Client: This site mixes charged side chains, serines and exposed backbone with a little hydrophobic surface, so a binder has to compete with water for most of it. The target is a cupin type-2 domain-containing protein from Lacticaseibacillus.

Its sequence is: MSETKLELATLVPYHDHQIASRSLSRRLGITLPLTVYAMAAGETISTETASRTRLFQCLDGALTVIFTDHRTVVEPGAMLVVPAGTAHTLSAEQPCKFMQIESEVRK

My starting minibinder, 94 residues long, is: NEEDTSPEDVEEFLRYAREVYERNRDEFSEGELERLLELGRRYPRVGRLLYRLYREFLRREREEGEVDEEDAIDFVRNAYLQGQTLLRRIKAEQ

Predicted starting complex, target first:
């Protein structure tokens, strides 16, 4: 039995004109899907509507999350909760890294 | 040779991606596999990119060993993300 310390902002490097990701759930032995992303400036992850609630925490730069009628910017130290069923688009106006956690909807 | 990629080559990658998805459903969003299948089948330039990435992934596995299940998940997701990026650029050219 041993603890694990992760340096989240360094796990996934930036690549010019690309988005890269790393899945951590199996490595950490947890059931919540946990993924770290690195997005080059100008990149976008196309609009999705997830069946699970998503938690986004910015690790570096700033993550822009675009909704149907508004947008929100997530800075390091902030977490944005996107409820299941909510259409959203992820955008990097500047290079950014973030962690995404998914969780089932609480009844 | 990207120009030599056949539809059957793209289907080889898509079959691999389906297998990874089926083993790891909880790591992927519902509908993510269907979107990847459409991306690879409908857009020839994207399909060629996806197959090229797959061939490189297989080459690394053979030469470096130590591909675990998390690497397979990451490969499939990253291939999908790169495919989406290419499609966006193709549409912007029009």
């Amino acid at each position: 039995m041993s603890e694990t310390k992760l340096e989240l902002a360094t796990l996934v490097p930036y690549h010019d004109h690309q988005i890269a990701s790393r899945s951590l759930s199996r490595r950490l032995g947890i059931t919540l899907p946990l993924t770290v992303y690195a997005m080059a400036a100008g990149e976008t992850i196309s609009t999705e509507t997830a069946s699970r609630t998503r938690l986004f925490q910015c690790l570096d730069g700033a993550l822009t999350v675009i909704f149907t009628d508004h947008r929100t910017v997530v800075e390091p130290g902030a977490m944005l909760v996107v409820p299941a069923g909510t259409a959203h688009t992820l955008s990097a106006e500047q290079p950014c890294k973030f962690m995404q956690i998914e969780s089932e909807v609480r009844k | 040779n990207e120009e030599d990629t056949s539809p059957e080559d793209v289907e080889e990658f898509l079959r691999y991606a389906r297998e990874v998805y089926e083993r790891n459903r909880d790591e992927f969003s519902e509908g993510e596999l269907e979107r990847l299948l459409e991306l690879g089948r409908r857009y020839p330039r994207v399909g060629r990119l996806l197959y090229r990435l797959y061939r490189e992934f297989l080459r690394r596995e053979r030469e470096e060993g130590e591909v675990d299940e998390e690497d397979a998940i990451d490969f499939v997701r990253n291939a999908y993300l790169q495919g989406q990026t290419l499609l966006r650029r193709i549409k912007a050219e029009q």

Consultant: Every structure and binding effect we discuss is computed, with no measurement behind it. All changes are in the binder, and each trial is compared with the current lead, initially your starting design.

Client: On binder helix 4, D74 rests against target R22 and hydrogen-bonds to target S23, while Q84 grazes target S46. Going by the predictions, would I regret ordering D74T+Q84E?

Consultant: No, predicted binding improves, and this becomes the current lead. T74 keeps a bond to the target's S23 backbone, and E84 bonds to the backbone and side chain of target S46. The binder shifts, bringing its R25 to target E102, R52 and R54. A carboxylate may suit those hydrogen-bond donors better than an amide, but neither change is tested alone.

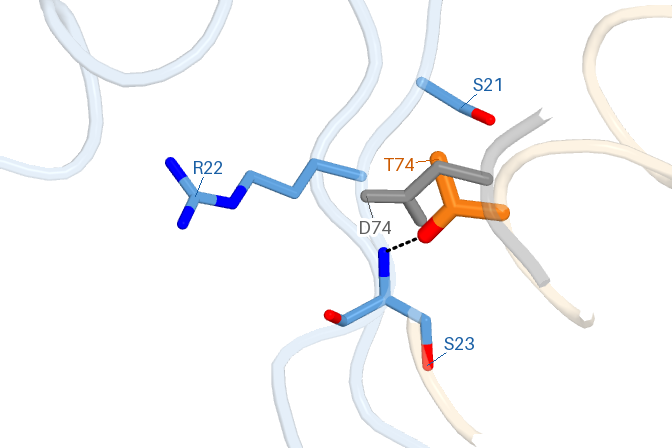
D74T beside target S21, R22 and S23, with the old side chain gray, the new one orange and target residues blue. In every panel, a dashed line is a polar contact in that particular model; the text counts only contacts that most of the models share.

Client: Binder R77, on helix 4, hydrogen-bonds to target Y37 and pairs with target E48, but lies near the target's positive R54. Tell me if R77M compromises predicted binding.

Consultant: Yes, modelled binding is compromised. The binder moves, and M77 leans on target S23. Losing a salt bridge and a hydrogen bond probably outweighs any relief from repulsion.

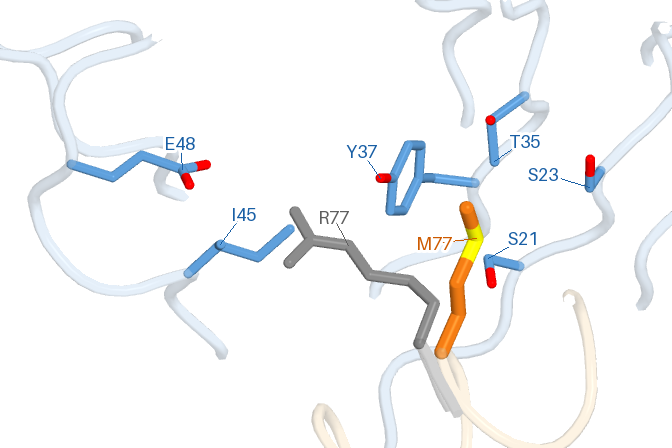
R77M with target S23, Y37 and E48 among its surroundings.

Client: I'm deciding whether to order R18V+E70Y. Binder R18, on helix 1, brushes target T47. Binder E70, on helix 4, hydrogen-bonds to target S23 and the backbone from L24 to R27. Is the prediction better or worse than for the current lead?

Consultant: Far worse, with no reliable bound arrangement predicted. A carboxylate suits a run of backbone NH groups, and tyrosine probably cannot replace it, though R18V may contribute.

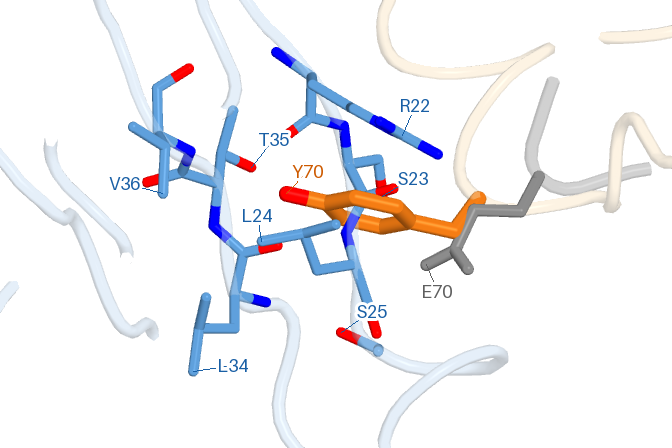
E70Y laid onto the current lead's pose, near target S23, L24 and S25.

Client: Binder E64, on helix 3, forms a salt bridge with target R22. Is E64D something I'd regret ordering?

Consultant: Not really; predicted binding is about the same, so the current lead stays. The shorter D64 makes no lasting contact, and binder R25 leaves its partners as other loop residues gain hydrogen bonds. The bridge to target R22 appears dispensable.

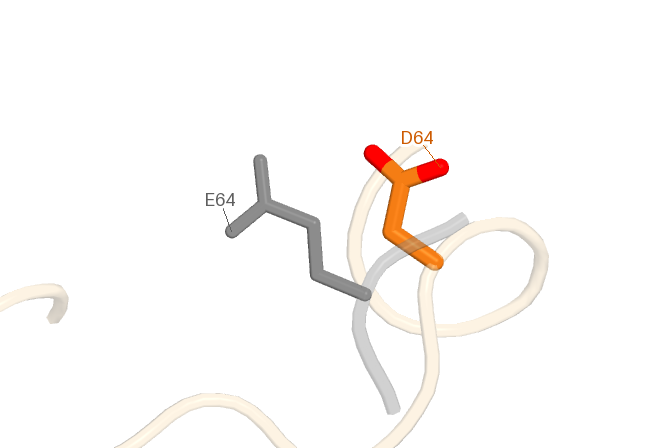
E64D, with the old binder laid onto the new pose and no target residue near enough to draw.

Client: On binder helix 4, N78 hydrogen-bonds to target S21, and L81 nestles against target I19, Y37 and I45. Tell me if N78Y+L81V compromises modelled binding.

Consultant: Yes, severely; the prediction yields no trustworthy complex. Tyrosine may crowd the target strand, and valine may fall short of the hydrophobic patch. Either could account for the loss.

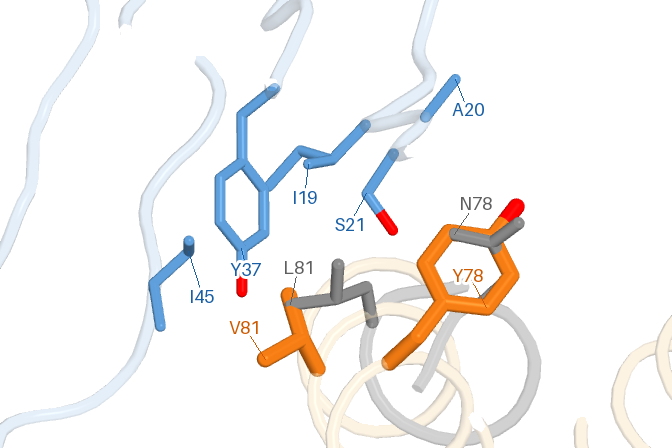
N78Y+L81V with target I19, A20, S21, Y37 and I45.

Client: Binder E69, on helix 4, pairs with target R26, and binder E84 bonds to target S46. Is E69K+E84A expected to bind better or worse than the current lead?

Consultant: Much worse; predicted binding drops sharply. K69 puts a positive charge against target R26, and A84 loses hold of target S46. Repulsion and missing hydrogen bonds are both plausible causes.

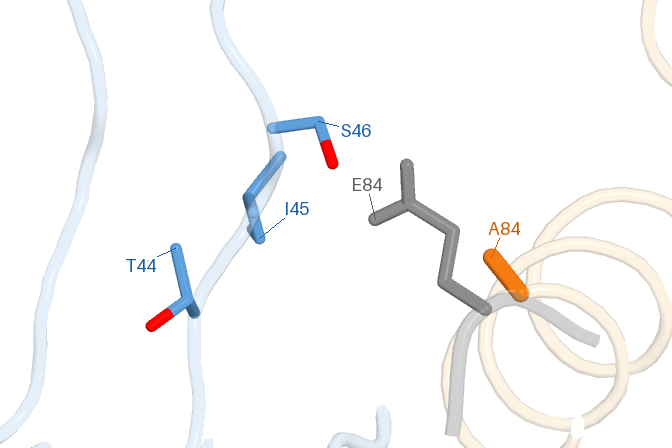
E84A beside target T44, I45 and S46.

Client: Binder E70 holds the target backbone from L24 to R27, while Q82, further along helix 4, bonds to target Q18 and the I19 backbone. Would I regret E70W+Q82F?

Consultant: Probably; computed binding gets far worse, and the binder has no convincing placement. Neither aromatic side chain can accept hydrogen bonds as its predecessor does, which may explain it, but their effects can't be separated.

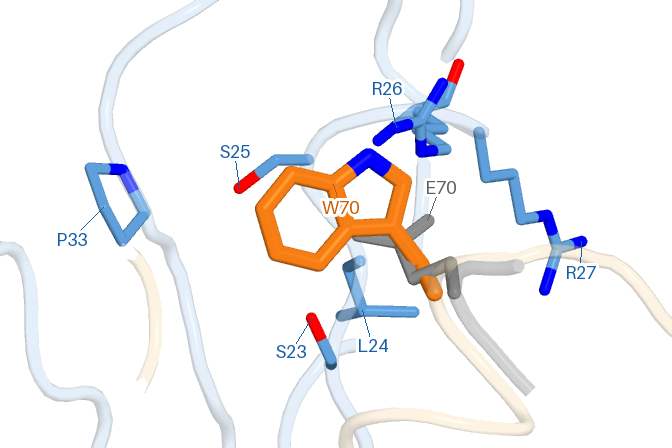
E70W overlaid on the current lead's pose, with target S23 through R27 and P33.

Client: Binder S29, in a loop, has no lasting partner, and T85, on helix 4, hydrogen-bonds to target E43. Does S29G+T85S compromise predicted binding?

Consultant: Yes, it is predicted to weaken. The binder shifts, S85 still bonds to target E43, and G29 skims target R54. The contacts don't explain the drop, although glycine could loosen the loop.

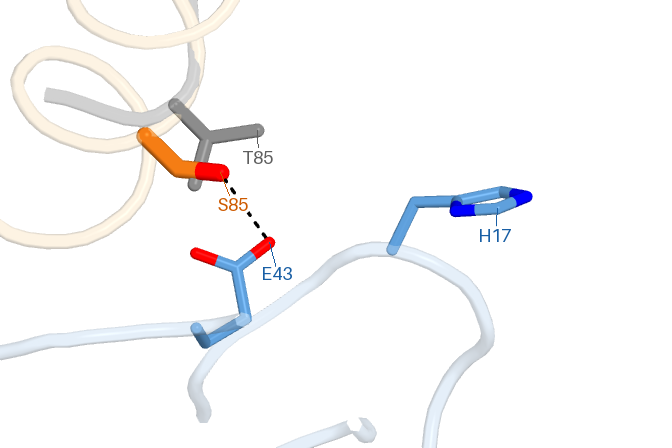
T85S with target H17 and E43.

Client: I'm weighing E70F alone, replacing the glutamate that bonds to target S23 and the following backbone. Better or worse than the current lead?

Consultant: Far worse in predicted binding, with no dependable docking. This isolates binder position 70: a phenyl ring offers bulk where the target seems to need hydrogen-bond acceptors.

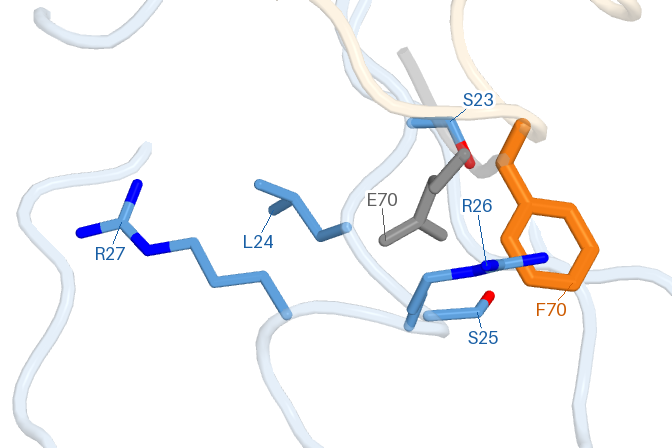
E70F beside target S23, L24, S25, R26 and R27.

Client: Binder L81 sits against target I19, Y37 and I45. Is L81A an order I'd regret?

Consultant: Probably; expected binding falls steeply, and no credible complex emerges. Alanine favors helices, so the likelier problem is that its methyl group leaves this hydrophobic patch uncovered.

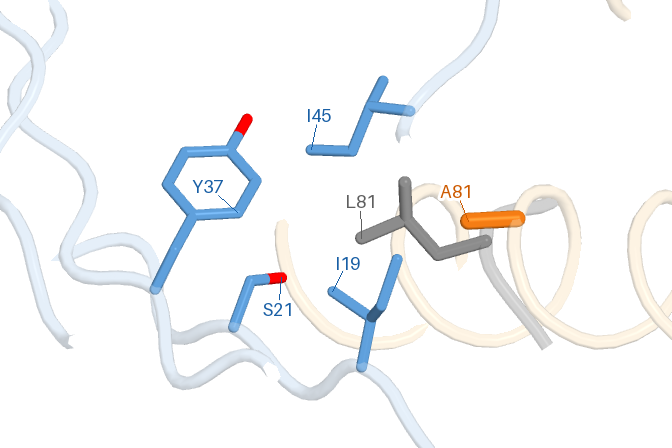
L81A laid onto the current lead's pose, with target I19, S21, Y37 and I45.

Client: Binder loop residue D26 pairs with target R52, and binder E70 engages the target backbone around S25. Tell me if D26N+E70Q compromises computed binding.

Consultant: Yes, badly; the prediction leaves the binder's position unresolved. Both amides keep roughly the original shape, so negative charge or hydrogen-bonding pattern seems to matter at one or both positions.

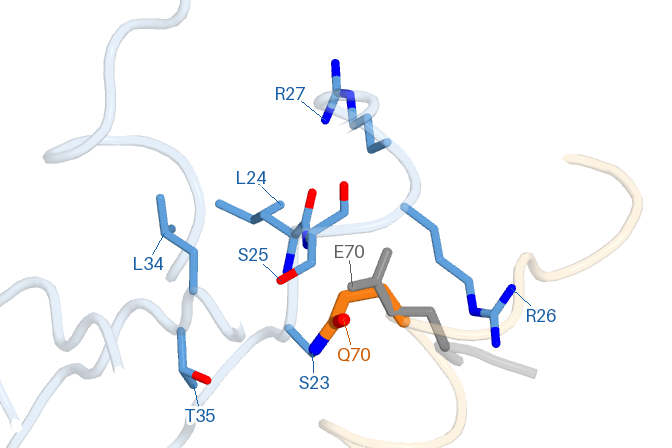
E70Q overlaid on the current lead's pose, near target S23 through R27.

Client: Binder loop residue R25 pairs with target E102 but sits near target R52 and R54. Binder E69 pairs with target R26. Does R25A+E69D come out better or worse?

Consultant: Worse; predicted binding drops. In a shifted pose, A25 only grazes target R52, and D69 hardly reaches target R26. The shorter acid may be responsible, since E64D also loses the binder's R25 contacts without penalty, but that is indirect evidence.

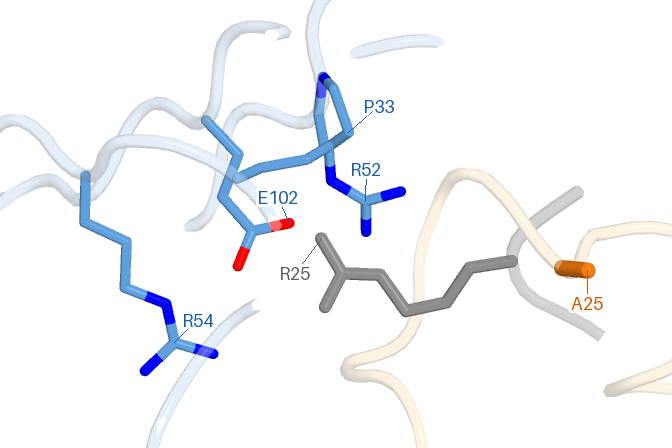
R25A with target P33, R52, R54 and E102.

Client: Would I regret E70S, putting a small polar residue where glutamate bonds to the target backbone from L24 to R27?

Consultant: Probably; modelled binding gets far worse. The binder shifts, and S70 bonds to the target's S23 backbone and touches target R27, but the original backbone bonds are gone. Excess bulk therefore seems not to be the only problem here; reach and charge probably count too.

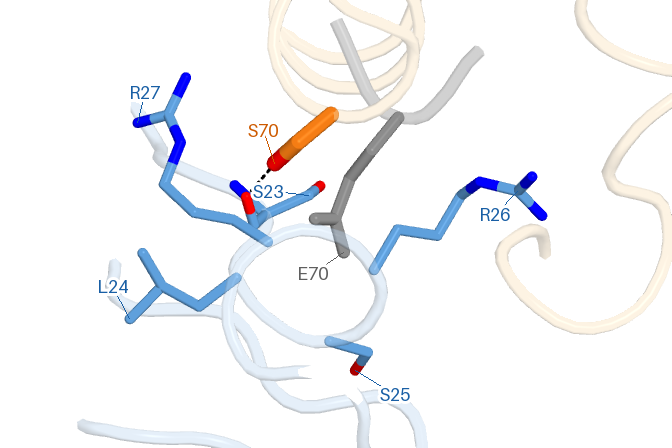
E70S beside target S23, L24, S25, R26 and R27.

Client: On binder helix 4, I73 brushes target S23, and Q82 bonds to target Q18 and the I19 backbone. Tell me if I73Q+Q82M compromises predicted binding.

Consultant: Yes, the predicted loss is large. The binder moves, with Q73 only skimming target S23 and R26, and M82 just reaching target Q18. Losing the hydrogen bonds of binder Q82 may hurt, as may making position 73 polar.

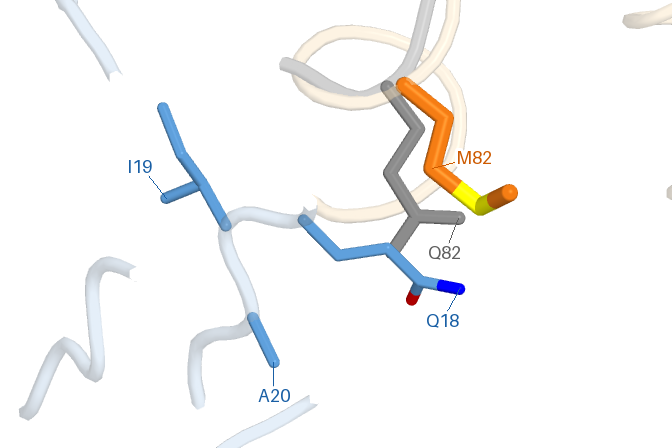
Q82M with target Q18, I19 and A20.

Client: I'm deciding on E27I+E64R. Binder loop residue E27 has no settled contact, and binder E64 pairs with target R22. Better or worse than the current lead?

Consultant: Better; predicted binding improves, and both changes enter the current lead. I27 lies against target R26 and P33, while R64 finds no stable partner. As the pose adjusts, binder N24 and D26 also engage target R26. Isoleucine plausibly suits the proline ring and arginine's hydrocarbon stem, though its effect isn't isolated.

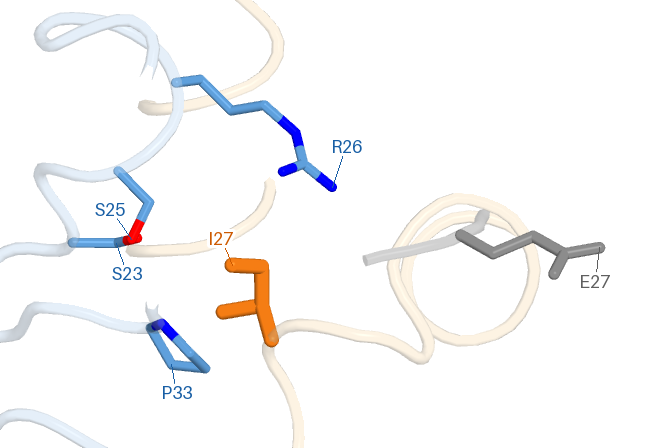
E27I near target S23, S25, R26 and P33, with the old binder laid onto the new pose.

Client: Binder E70 now bonds to target S23 and the backbone from S25 to R27, and binder L81 still covers target I19, Y37 and I45. Would I regret E70Y+L81Y?

Consultant: Probably; computed binding is far worse, with no well-defined complex. Losing the carboxylate could be enough, so this says little about tyrosine at binder position 81.

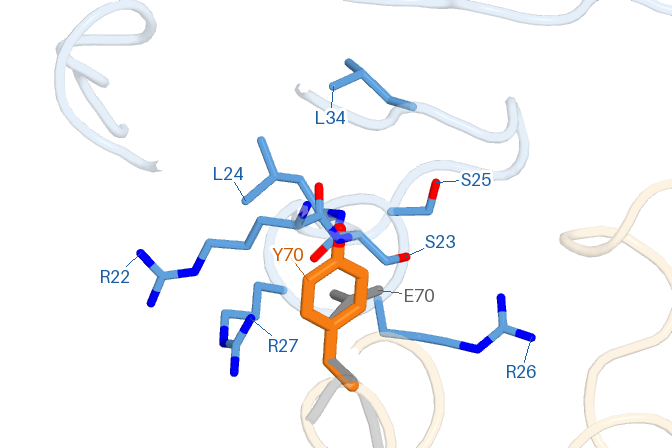
E70Y laid onto the current lead's pose, with target R22 through R27 and L34.

Client: E70L+L81F replaces the same backbone partner and the same residue on the hydrophobic patch. Does it compromise expected binding?

Consultant: Yes, heavily; no reliable placement is predicted. Leucine is near glutamate in size but would presumably leave the target's NH groups unsatisfied. Whether F81 fits remains open.

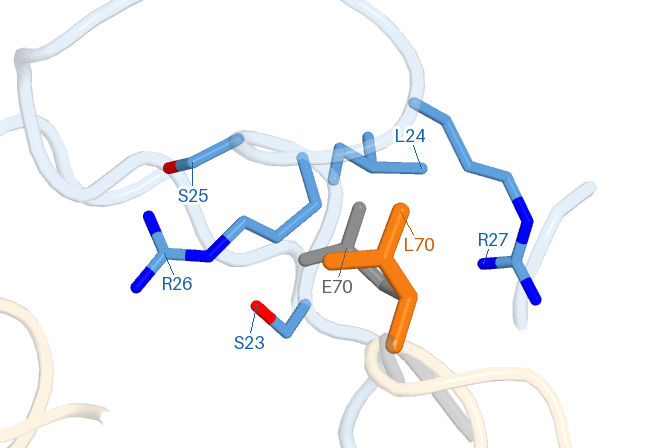
E70L overlaid on the current lead's pose, beside target S23 through R27.

Client: In the current lead, binder Q82 only grazes target Q18. Is Q82R predicted to bind better or worse?

Consultant: Better; modelled binding improves, and R82 joins the current lead. It rests against target Q18, probably because the longer side chain covers more of that loop residue. This change comes alone, so the gain belongs to it.

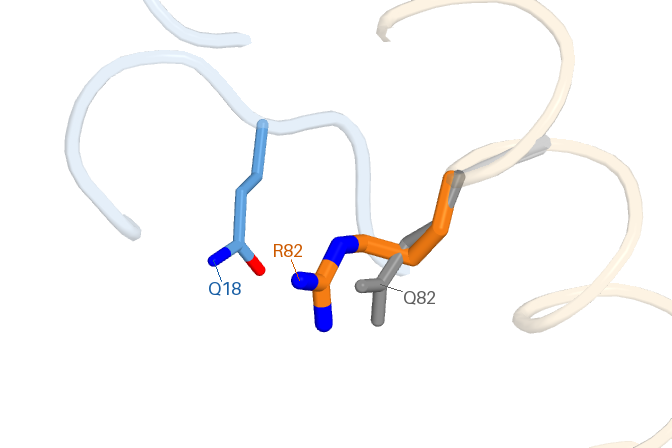
Q82R beside target Q18.

Client: Binder R82 leans on target Q18, while R88, also on helix 4, pairs with target E43 and touches target T44, bonding to its backbone. Would I regret R82S+R88T?

Consultant: Probably; predicted binding gets far worse. Neither S82 nor T88 keeps a lasting contact, and binder I27 leaves target P33. Both replacements seem too short, and T88 also lacks the complementary charge, but their shares are unknown.

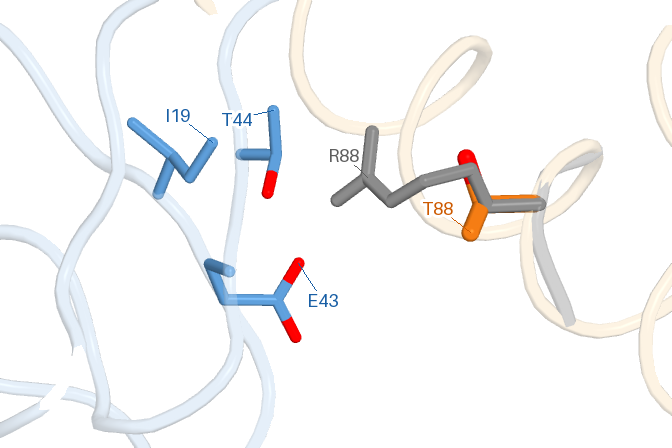
R88T with target I19, E43 and T44.

Client: Which design is best overall?

Consultant: The one carrying E27I+E64R+D74T+Q82R+Q84E. It is predicted to bind far better than the start, with a confidently modelled interface.

Its sequence is: NEEDTSPEDVEEFLRYAREVYERNRDIFSEGELERLLELGRRYPRVGRLLYRLYREFLRRERERGEVDEEDAITFVRNAYLRGETLLRRIKAEQ

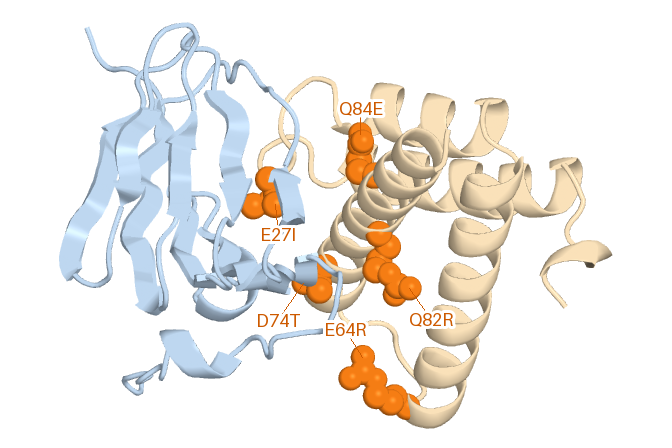
The whole final complex, with the target pale blue, the binder pale orange and side chains that differ from the start as orange spheres.

Client: So what does this target want from a binder?

Consultant: The predictions favor a helix with two anchors: glutamate at binder position 70 for the target backbone from L24 to R27, and leucine at 81 for target I19, Y37 and I45. They also favor arginine at 82, against target Q18, and at 77 over methionine.

With less certainty, because the changes come paired, they favor keeping binder N78 for target S21, binder T85 and R88 for target E43, and a hydrophobic binder residue 27 beside target R26 and P33. The same caution applies to binder T74, E69 and E84; those glutamates have no steady contact in the final model.

They disfavor aromatic or short replacements at binder position 70 and trimming 81 to alanine, and they give no support to neutralizing E70 or shortening the arginines at 82 and 88.